Q: The target is human Myb/SANT-like DNA-binding domain-containing protein 1, specifically its Myb-like domain: RNWTDAEMRGLMLVWEEFFDELKQTKRNAKVYEKMASKLFEMTGERRLGEEIKIKITNMTFQYRKLKCMTDSESAPPDWPYYLAID

The starting antibody Fv, with VH and VL each numbered sequentially, is: VH: QVQLVQSGAEVKKPGASVKVSCKASGYTFILYEMNWVRQATGQGLEWMGWMLPIFGTTGYAQKFQGRVTMTRNTSISTAYMELSSLRSEDTAVYYCARGLGFPFSREGFAMGVWGQGTTVTVSS VL: QSVLTQPPSVSAAPGQKVTISCSGSSSNIGRFDVYWYQQLPGTAPKLLIYSNNKRPSGIPDRFSGSKSGTSATLGITGLQTGDEADYYCGTLDISLRLSTVFGGGTKLTVL

Predicted complex (target, then binder):
């Protein structure tokens, strides 16, 4: 149920690998299924593509919320994964 | 002016615990991965774990699982590493290290900004 | 026993070139990006190379990185006495649940 250490690190790698494909694909359920397969290859933990999508969506929402609260000293670099999910 | 400033040196007895702090400045604390790495005198670098401050998610190297706890206080931009049941083998310099870029990018795994180190000495 | 193997030391004269190897396996270097860190005596490590061959801002182009198969190499040209330091490679390892692993370190001496 909870995401393990390895799953979180694996998700970061898989998200980066599939970023462009997610950005370019309107019906992205199959992309998330590929990501889940890759994550299983890396971690041995099975996840549904839908679970991957939900996790990424939640992290992206949290990031966007907090980016709006970012202090003036650091306008962070563009976070390309943030834009691809929305 | 991105900076990580760690707490001062500690002397501890075996069986005690130590908690090292790492105060971040010059950037948005919660948006970057924080790692902890230690180095015994004359030895190489040893990764202890990471923490993702935005979610509070942690991952620990298996060697430290059960003895290490990594936390943060986002209101003061400070990360903490606590190591319990100390032994003489835990005598080392402990570093915090921030990812170069945001999480979920190749740059995020690179440790681009390092604290000055905190010497922890475990002796009777 | 370090997961990543580096030579314990290398040396060369000022102005020359040196390479430092980092040997791993399909569980680490064969899958993931390699990073290199410089640690000057008495100081914290500093990132030299990320993502196999990229330099962060402020690192001169005489430092270079490459990766082939399960091995990585740090190259340093135009050696200076200020380059005397310990050098560490690092990467992720899938067999260690995606932990970060470091090589044992290489001491560079500039003669």
């Amino acid at each position: 149920r909870n995401w393990t250490d390895a799953e979180m690190r694996g998700l970061m790698l898989v998200w980066e690998e599939f970023f462009d494909e997610l950005k370019q694909t309107k019906r992205n359920a199959k992309v998330y299924e590929k990501m889940a397969s890759k994550l299983f290859e890396m971690t041995g933990e099975r996840r549904l593509g839908e679970e991957i999508k939900i996790k990424i969506t939640n992290m992206t929402f949290q990031y966007r919320k907090l980016k709006c609260m970012t202090d003036s000293e650091s306008a962070p670099p563009d976070w390309p994964y943030y834009l691809a999910i929305d | 002016q991105v900076q990580l400033v760690q707490s001062g040196a500690e002397v501890k007895k075996p069986g005690a615990s130590v908690k090292v702090s790492c105060k971040a400045s010059g950037y948005t604390f919660i948006l970057y991965e924080m790692n902890w790495v230690r180095q015994a005198t004359g030895q190489g670098l040893e990764w202890m774990g990471w923490m993702l401050p935005i979610f509070g998610t942690t991952g620990y190297a298996q060697k430290f699982q059960g003895r290490v706890t990594m936390t943060r206080n986002t209101s003061i931009s400070t990360a903490y590493m606590e190591l319990s049941s100390l032994r003489s083998e835990d005598t080392a310099v402990y570093y915090c290290a921030r990812g170069l870029g945001f999480p979920f990018s190749r740059e995020g795994f690179a440790m681009g900004v390092w604290g000055q180190g905190t010497t922890v000495t475990v002796s009777s | 026993q370090s997961v990543l193997t580096q030579p314990p030391s290398v040396s060369a004269a000022p102005g020359q070139k040196v390479t430092i190897s980092c040997s791993g396996s399909s569980s680490n270097i064969g899958r993931f990006d390699v990073y290199w860190y410089q640690q000057l005596p008495g100081t914290a490590p500093k990132l030299l190379i990320y993502s196999n061959n990229k330099r962060p801002s402020g690192i001169p182009d005489r430092f270079s990185g490459s990766k082939s198969g399960t091995s990585a190499t740090l190259g340093i040209t135009g050696l200076q006495t200020g380059d005397e330091a310990d050098y560490y490679c690092g990467t992720l390892d899938i067999s260690l649940r995606l932990s970060t692993v470091f090589g044992g370190g290489t001491k560079l001496t500039v003669l």

A: Every structure and every effect on binding described here comes from computation, not measurement.

Q: What does VH leucine 31 to asparagine, in CDR-H1, do?

A: It is predicted to improve binding and becomes the running best. The starting design has no reliable placement on the target, whereas VH Asn31 hydrogen bonds to target Tyr63. An amide can pair with a tyrosine hydroxyl as leucine cannot, which may help settle the complex.

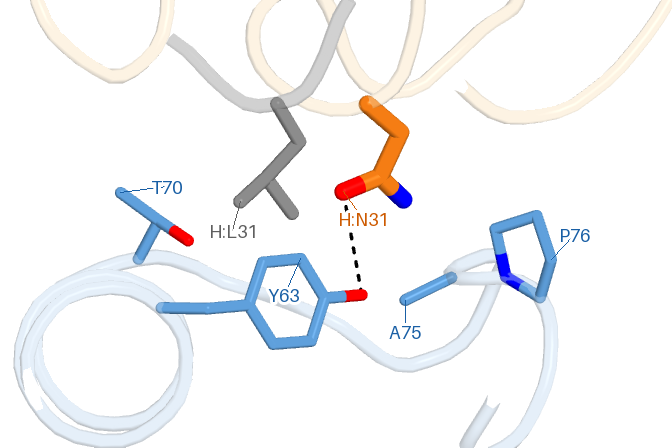
VH leucine 31 to asparagine, with the old side chain gray, the new one orange, and target Tyr63, Thr70, Ala75 and Pro76 blue. Throughout, dashed lines are the polar contacts of just the one model drawn; only those that persist from model to model count as bonds in the text.

Q: What about VL phenylalanine 32 to leucine, in CDR-L1, with VL arginine 97 to glycine, in CDR-L3?

A: The pair ranks about the same and is not kept. VL Leu32 rests against target Leu13, as phenylalanine does. VL Gly97 gives up the salt bridge to target Asp5 and only grazes Ala6 and Arg9. New contacts, including a hydrogen bond from VH Gln65 to target Asp5, may compensate.

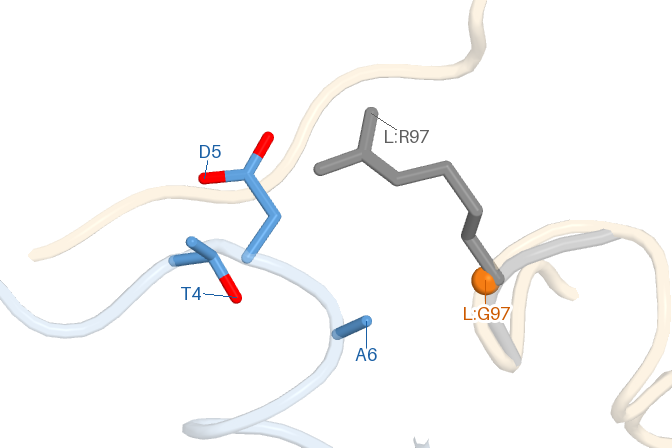
VL arginine 97 to glycine, beside target Thr4, Asp5 and Ala6.

Q: And VL arginine 97 to phenylalanine?

A: This variant ranks worse. An aromatic ring cannot reproduce arginine's salt bridge to target Asp5, which may contribute, but the pose is too uncertain to show what the ring does instead.

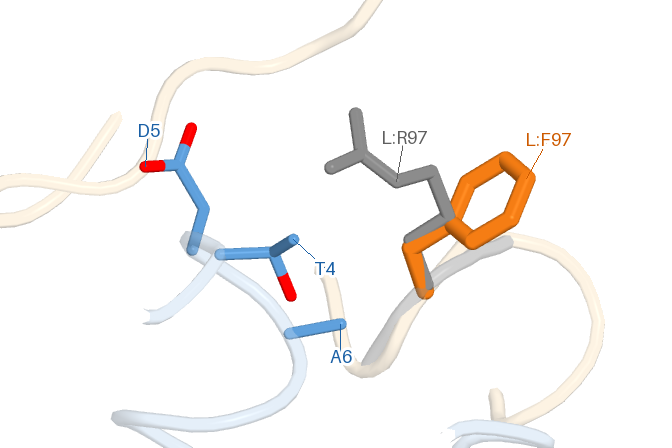
VL arginine 97 to phenylalanine, with target Thr4, Asp5 and Ala6.

Q: How does VH isoleucine 54 to methionine, in CDR-H2, fare?

A: It is predicted to be harmless, and the running best stands. Both side chains lie against target Tyr63 and Leu66, suggesting that this patch accepts different hydrophobic shapes. The salt bridge from VL Arg97 to target Asp5 disappears here too, so losing it is not always costly.

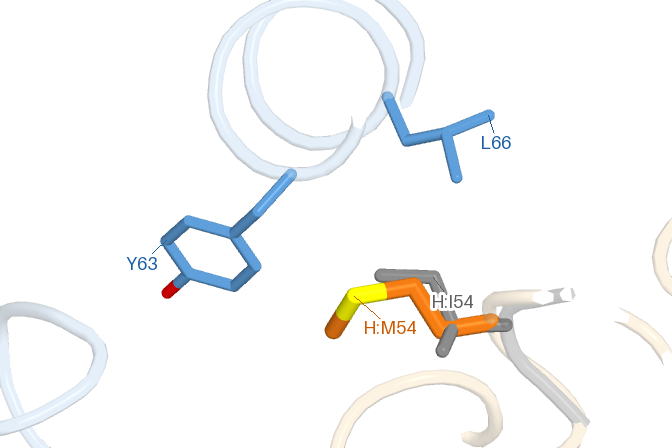
VH isoleucine 54 to methionine, beside target Tyr63 and Leu66.

Q: What follows from VH threonine 28 to serine, in CDR-H1, plus VL threonine 100 to proline, in CDR-L3?

A: The predicted effect is neutral, and neither is kept. VH residue 28 stays peripheral, brushing target Pro76 and Pro77 instead of Asp71 and Ala75. VL Pro100, which has no hydroxyl, loses the hydrogen bond to target Arg9. The pose shifts and contacts are traded, with VH Phe55 moving from target Met59 to Leu66.

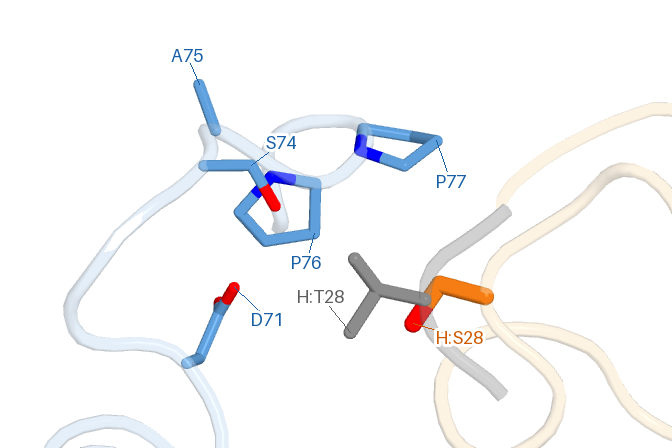
VH threonine 28 to serine, with target Asp71, Ala75, Pro76 and Pro77.

Q: What about VH asparagine 31 to lysine together with VH isoleucine 54 to lysine?

A: The pair is predicted to impair binding severely, and no dependable pose remains. Lysines replace both the amide bonded to target Tyr63 and the hydrophobic group against target Tyr63 and Leu66. Burying charge there is plausibly costly, though neither substitution can be blamed alone.

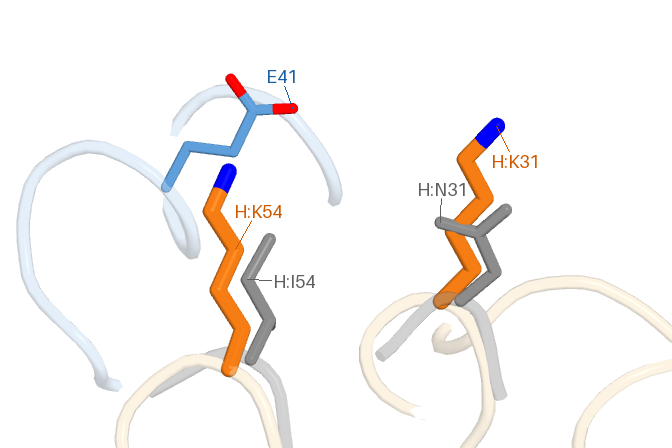
VH asparagine 31 to lysine and isoleucine 54 to lysine, with target Glu41 and the old binder overlaid on the new pose.

Q: And VH phenylalanine 55 to threonine, in CDR-H2, with VL leucine 98 to aspartate, in CDR-L3?

A: This variant probably ranks worse. In the running best, VH Phe55 lies against target Met59 and Gln62, while VL Leu98 meets target Arg9 through packing and a backbone hydrogen bond. Smaller polar side chains may sacrifice that packing, but the new contacts cannot be assigned reliably.

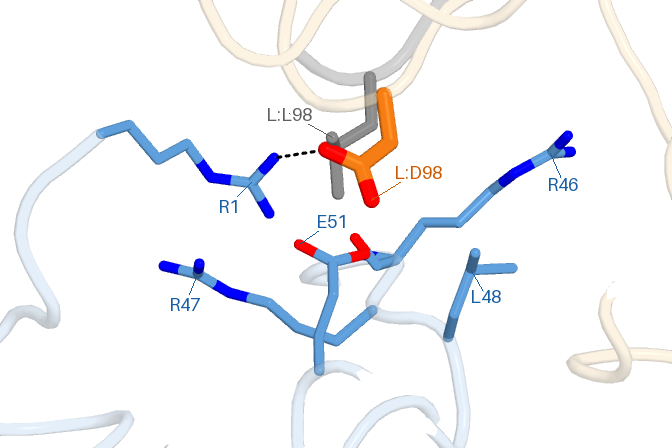
VL leucine 98 to aspartate, with target Arg1, Arg46, Arg47 and Glu51 and the old binder overlaid on the new pose.

Q: What does VL isoleucine 94 to arginine, in CDR-L3, do?

A: It ranks level with the running best and is not kept. Arginine preserves the contact with target Met42 and adds hydrogen bonds to the backbone of Glu41 and Met42. Meanwhile VL Arg97 loses its salt bridge to target Asp5, so gains and losses may cancel.

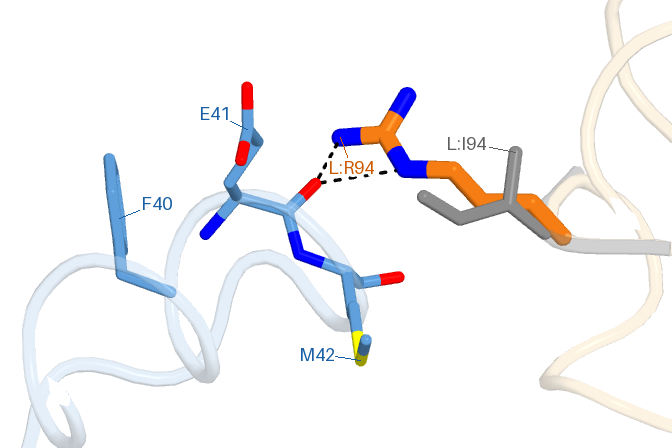
VL isoleucine 94 to arginine, beside target Phe40, Glu41 and Met42.

Q: How about VH asparagine 31 to tyrosine with VH phenylalanine 55 to valine?

A: The predicted effect is negative, and the binder's placement becomes uncertain. Tyrosine may be too bulky to mimic asparagine's bond to target Tyr63, and valine too short to cover target Met59 and Gln62. Either could be responsible.

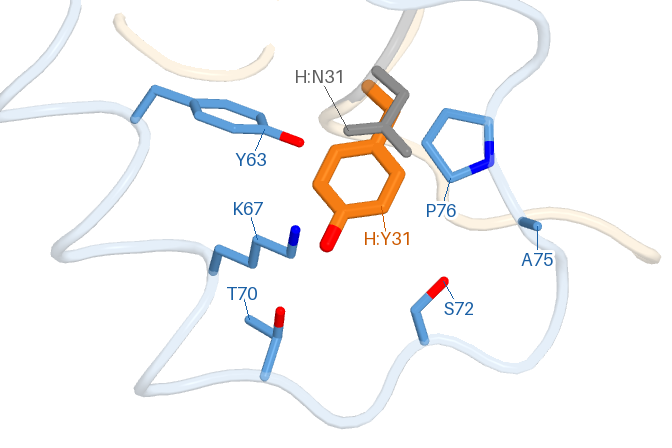
VH asparagine 31 to tyrosine, with target Tyr63, Lys67, Thr70 and Pro76.

Q: What happens with VH tryptophan 50 to methionine, in CDR-H2?

A: It is predicted to be harmless but no better, so tryptophan stays. The large ring touches target Met8 and Arg9, whereas methionine keeps only Arg9. Neighbors seem to fill in: VH Leu52 and Phe55 reach target Met8, and VH Asn35 hydrogen bonds to target Arg9.

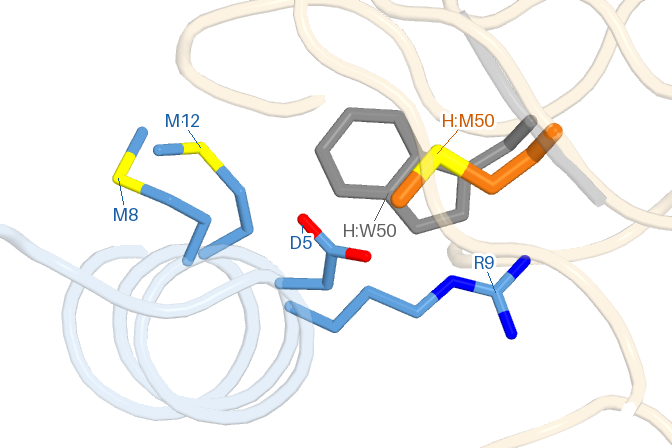
VH tryptophan 50 to methionine, with target Asp5, Met8, Arg9 and Met12.

Q: And VH phenylalanine 55 to threonine combined with VH phenylalanine 102 to tyrosine, in CDR-H3?

A: Together they are predicted to destabilize the complex, leaving no trustworthy pose. Beforehand, VH Phe55 contacts target Met59 and Gln62, and VH Phe102 contacts target Trp79. Every variant that shrinks VH Phe55 trends worse, hinting that its ring matters, but each also carries another substitution.

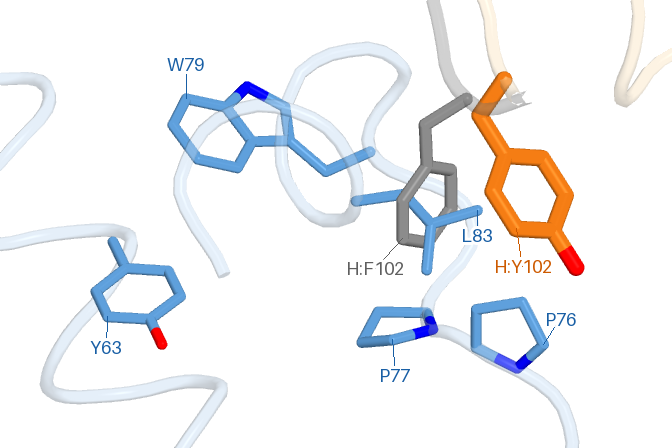
VH phenylalanine 102 to tyrosine, with target Tyr63, Pro77, Trp79 and Leu83.

Q: What about VL serine 99 to aspartate, in CDR-L3?

A: It is predicted to be harmful. Serine only skims target Arg9, and although aspartate could in principle pair with that arginine, no reliable pose emerges. The contacts do not explain the loss.

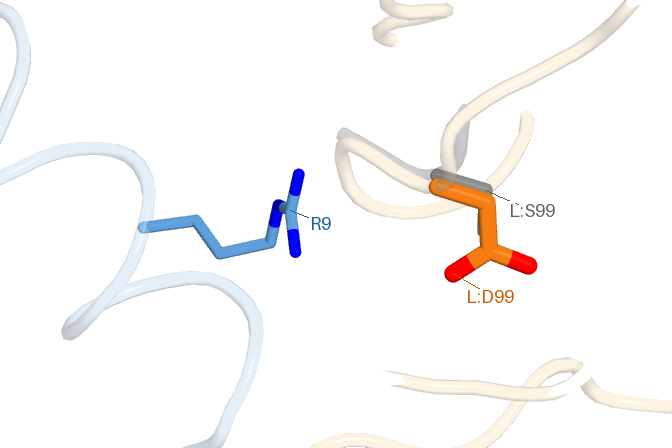
VL serine 99 to aspartate, with target Arg9.

Q: How does VH phenylalanine 104 to methionine, in CDR-H3, compare?

A: It ranks about the same, and phenylalanine stays. Methionine keeps the contacts with target Met12, Trp15, Met59 and Trp79 and adds Tyr81, while VH Phe102 loses touch with target Trp79. This hydrophobic surface appears to accept a flexible nonpolar chain as readily as a ring.

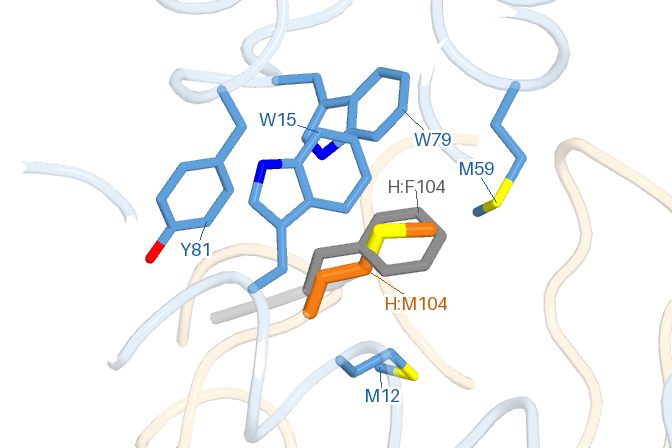
VH phenylalanine 104 to methionine, among target Met12, Trp15, Met59, Trp79 and Tyr81.

Q: And VH threonine 28 to serine with VH asparagine 31 to leucine?

A: The variant ranks worse, and its pose is uncertain. VH Thr28 has little contact to lose, whereas leucine cannot make the hydrogen bond from VH Asn31 to target Tyr63. That reversal is the likelier cause, given the earlier direct comparison of leucine and asparagine.

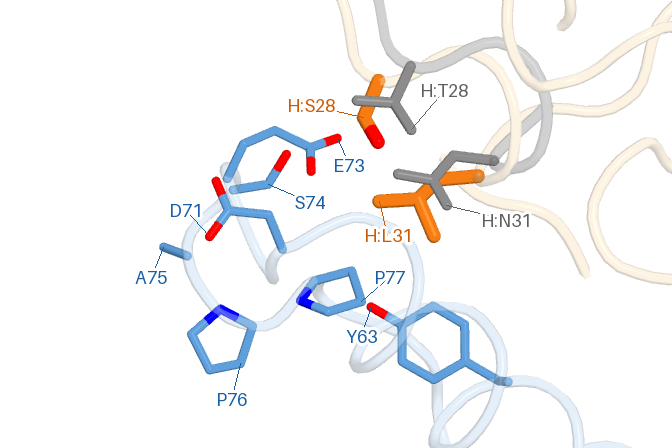
VH asparagine 31 to leucine and threonine 28 to serine, with target Tyr63, Asp71, Ala75 and Pro76.

Q: What does VL arginine 97 to glycine do by itself?

A: It is predicted to impair binding. The side chain that pairs with target Asp5 is gone, and the binder has no clear placement. Since the same substitution is neutral alongside VL Leu32, that leucine appears to offset its cost.

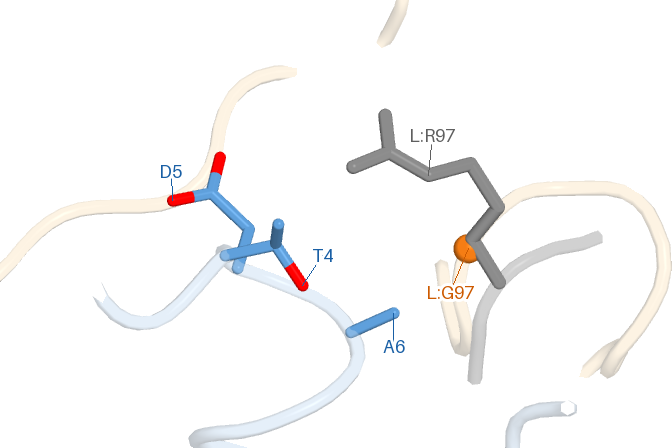
VL arginine 97 to glycine, with target Thr4, Asp5 and Ala6.

Q: What about VH glycine 101 to lysine, in CDR-H3?

A: It is predicted to improve binding greatly, and joins VH Asn31 in the running best. Neither glycine nor lysine touches the target consistently, so direct contacts do not explain the gain. Nearby, VH Leu100 now meets target Met12, and VH Phe104 reaches target Glu16. Replacing a flexible glycine may favor a loop shape that fits this helix.

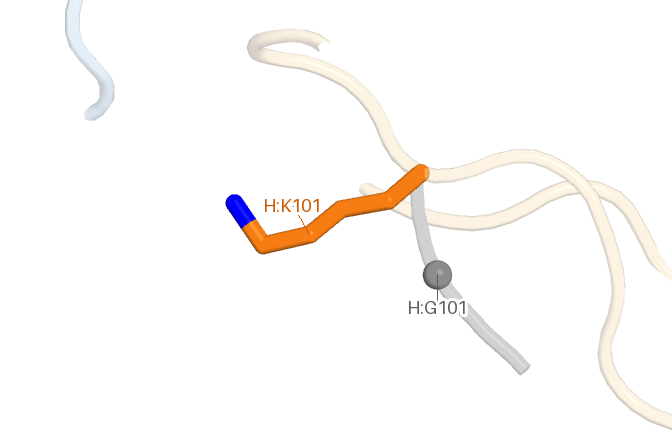
VH glycine 101 to lysine, with no target residue near enough to draw.

Q: On that background, what do VL phenylalanine 32 to leucine and VL arginine 97 to glycine do?

A: Now the pair is predicted to stabilize the complex, and both enter the running best. VL Leu32 keeps the contact with target Leu13. VL Gly97 loses the salt bridge to target Asp5 and most of the contact with Ala6. Elsewhere, hydrogen bonds form from VH Asn35 to target Arg9 and from the VH Glu107 backbone to target Glu16. The same pair is neutral without VH Lys101, so its benefit seems to depend on the altered CDR-H3.

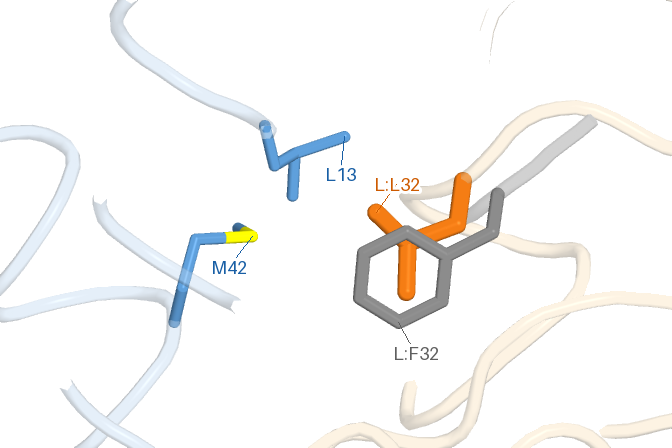
VL phenylalanine 32 to leucine, with target Leu13 and Met42.

Q: How does VH leucine 100 to serine, in CDR-H3, fare?

A: The predicted effect is slightly negative, so leucine stays. Small, polar serine loses the hydrophobic contact with target Met12. The salt bridge from VH Glu33 and the hydrogen bond from VH Asn35 to target Arg9 also go, though a new bond from VH Thr28 to target Asp71 may soften the loss.

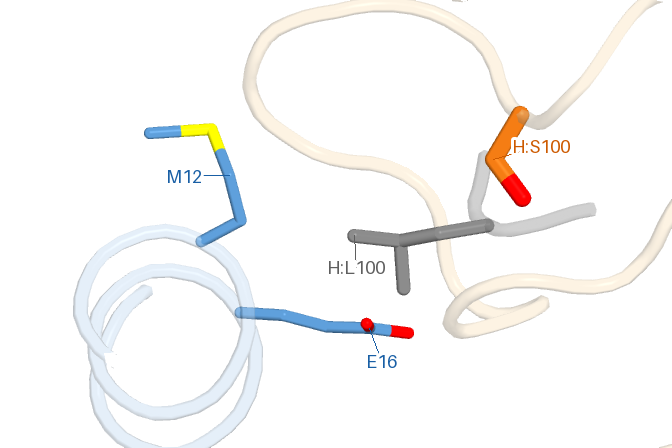
VH leucine 100 to serine, with target Met12 and Glu16.

Q: And VH isoleucine 54 to leucine together with VH leucine 100 to serine?

A: This variant ranks about level with the running best, which stands. VH Leu54 lies against target Tyr63 and Leu66 as isoleucine does, and VH Ser100 again loses target Met12. VH Trp50 now reaches that methionine, while VH Asn31 loses its bond to target Tyr63. The leucine may offset serine's cost, but the difference is small.

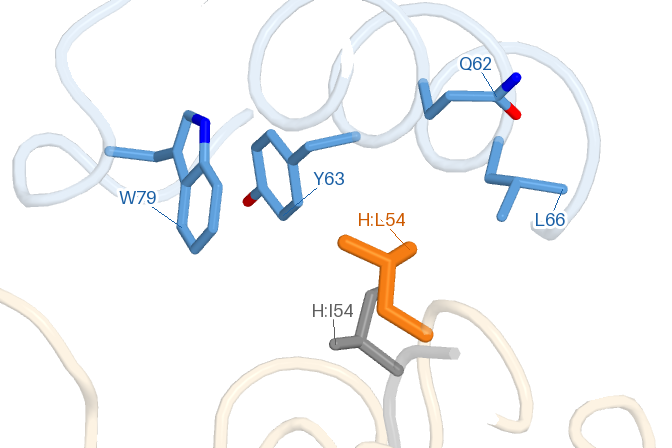
VH isoleucine 54 to leucine, with target Gln62, Tyr63, Leu66 and Trp79.

Q: Which design is best overall?

A: The one carrying VH Asn31, VH Lys101, VL Leu32 and VL Gly97 ranks far better than the start and has a confidently predicted interface: VH: QVQLVQSGAEVKKPGASVKVSCKASGYTFINYEMNWVRQATGQGLEWMGWMLPIFGTTGYAQKFQGRVTMTRNTSISTAYMELSSLRSEDTAVYYCARGLKFPFSREGFAMGVWGQGTTVTVSS VL: QSVLTQPPSVSAAPGQKVTISCSGSSSNIGRLDVYWYQQLPGTAPKLLIYSNNKRPSGIPDRFSGSKSGTSATLGITGLQTGDEADYYCGTLDISLGLSTVFGGGTKLTVL

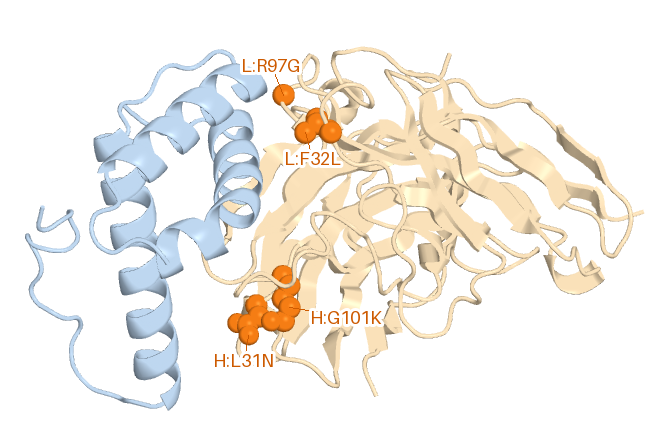
The whole final complex, with the target pale blue, the binder pale orange and side chains that differ from the start as orange spheres.

Q: What does this target want from a binder?

A: The predictions favor hydrophobic cover for its helices. In CDR-H3, VH Leu100, Phe102, Phe104 and Phe109 together cover target Met12, Leu13, Trp15 and Phe19. In CDR-H2, VH Trp50 meets target Met8, VH Ile54 meets target Tyr63 and Leu66, and VH Phe55 meets target Met59 and Gln62. VL Leu32 and Ile94 add target Leu13 and Met42. Methionine appears tolerated at VH 50, 54 or 104, at least before VH Lys101 is added.

They also favor well-placed polar partners: VH Asn31 for target Tyr63, the backbone of VH residues 106 to 108 for target Glu16, and VH Arg106 for target Asp20. Target Arg9 is held by VH Glu33, VH Asn35, VL Thr100 and the VL Leu98 backbone. Lysine is strongly preferred to glycine at VH 101, apparently through an indirect effect.

The predictions disfavor leucine at VH 31, lysines at both VH 31 and 54, aspartate at VL 99, phenylalanine at VL 97 and, less certainly, small side chains at VH 55. Glycine at VL 97 is favored only in the company of VL Leu32 and VH Lys101, so those residues are best carried together.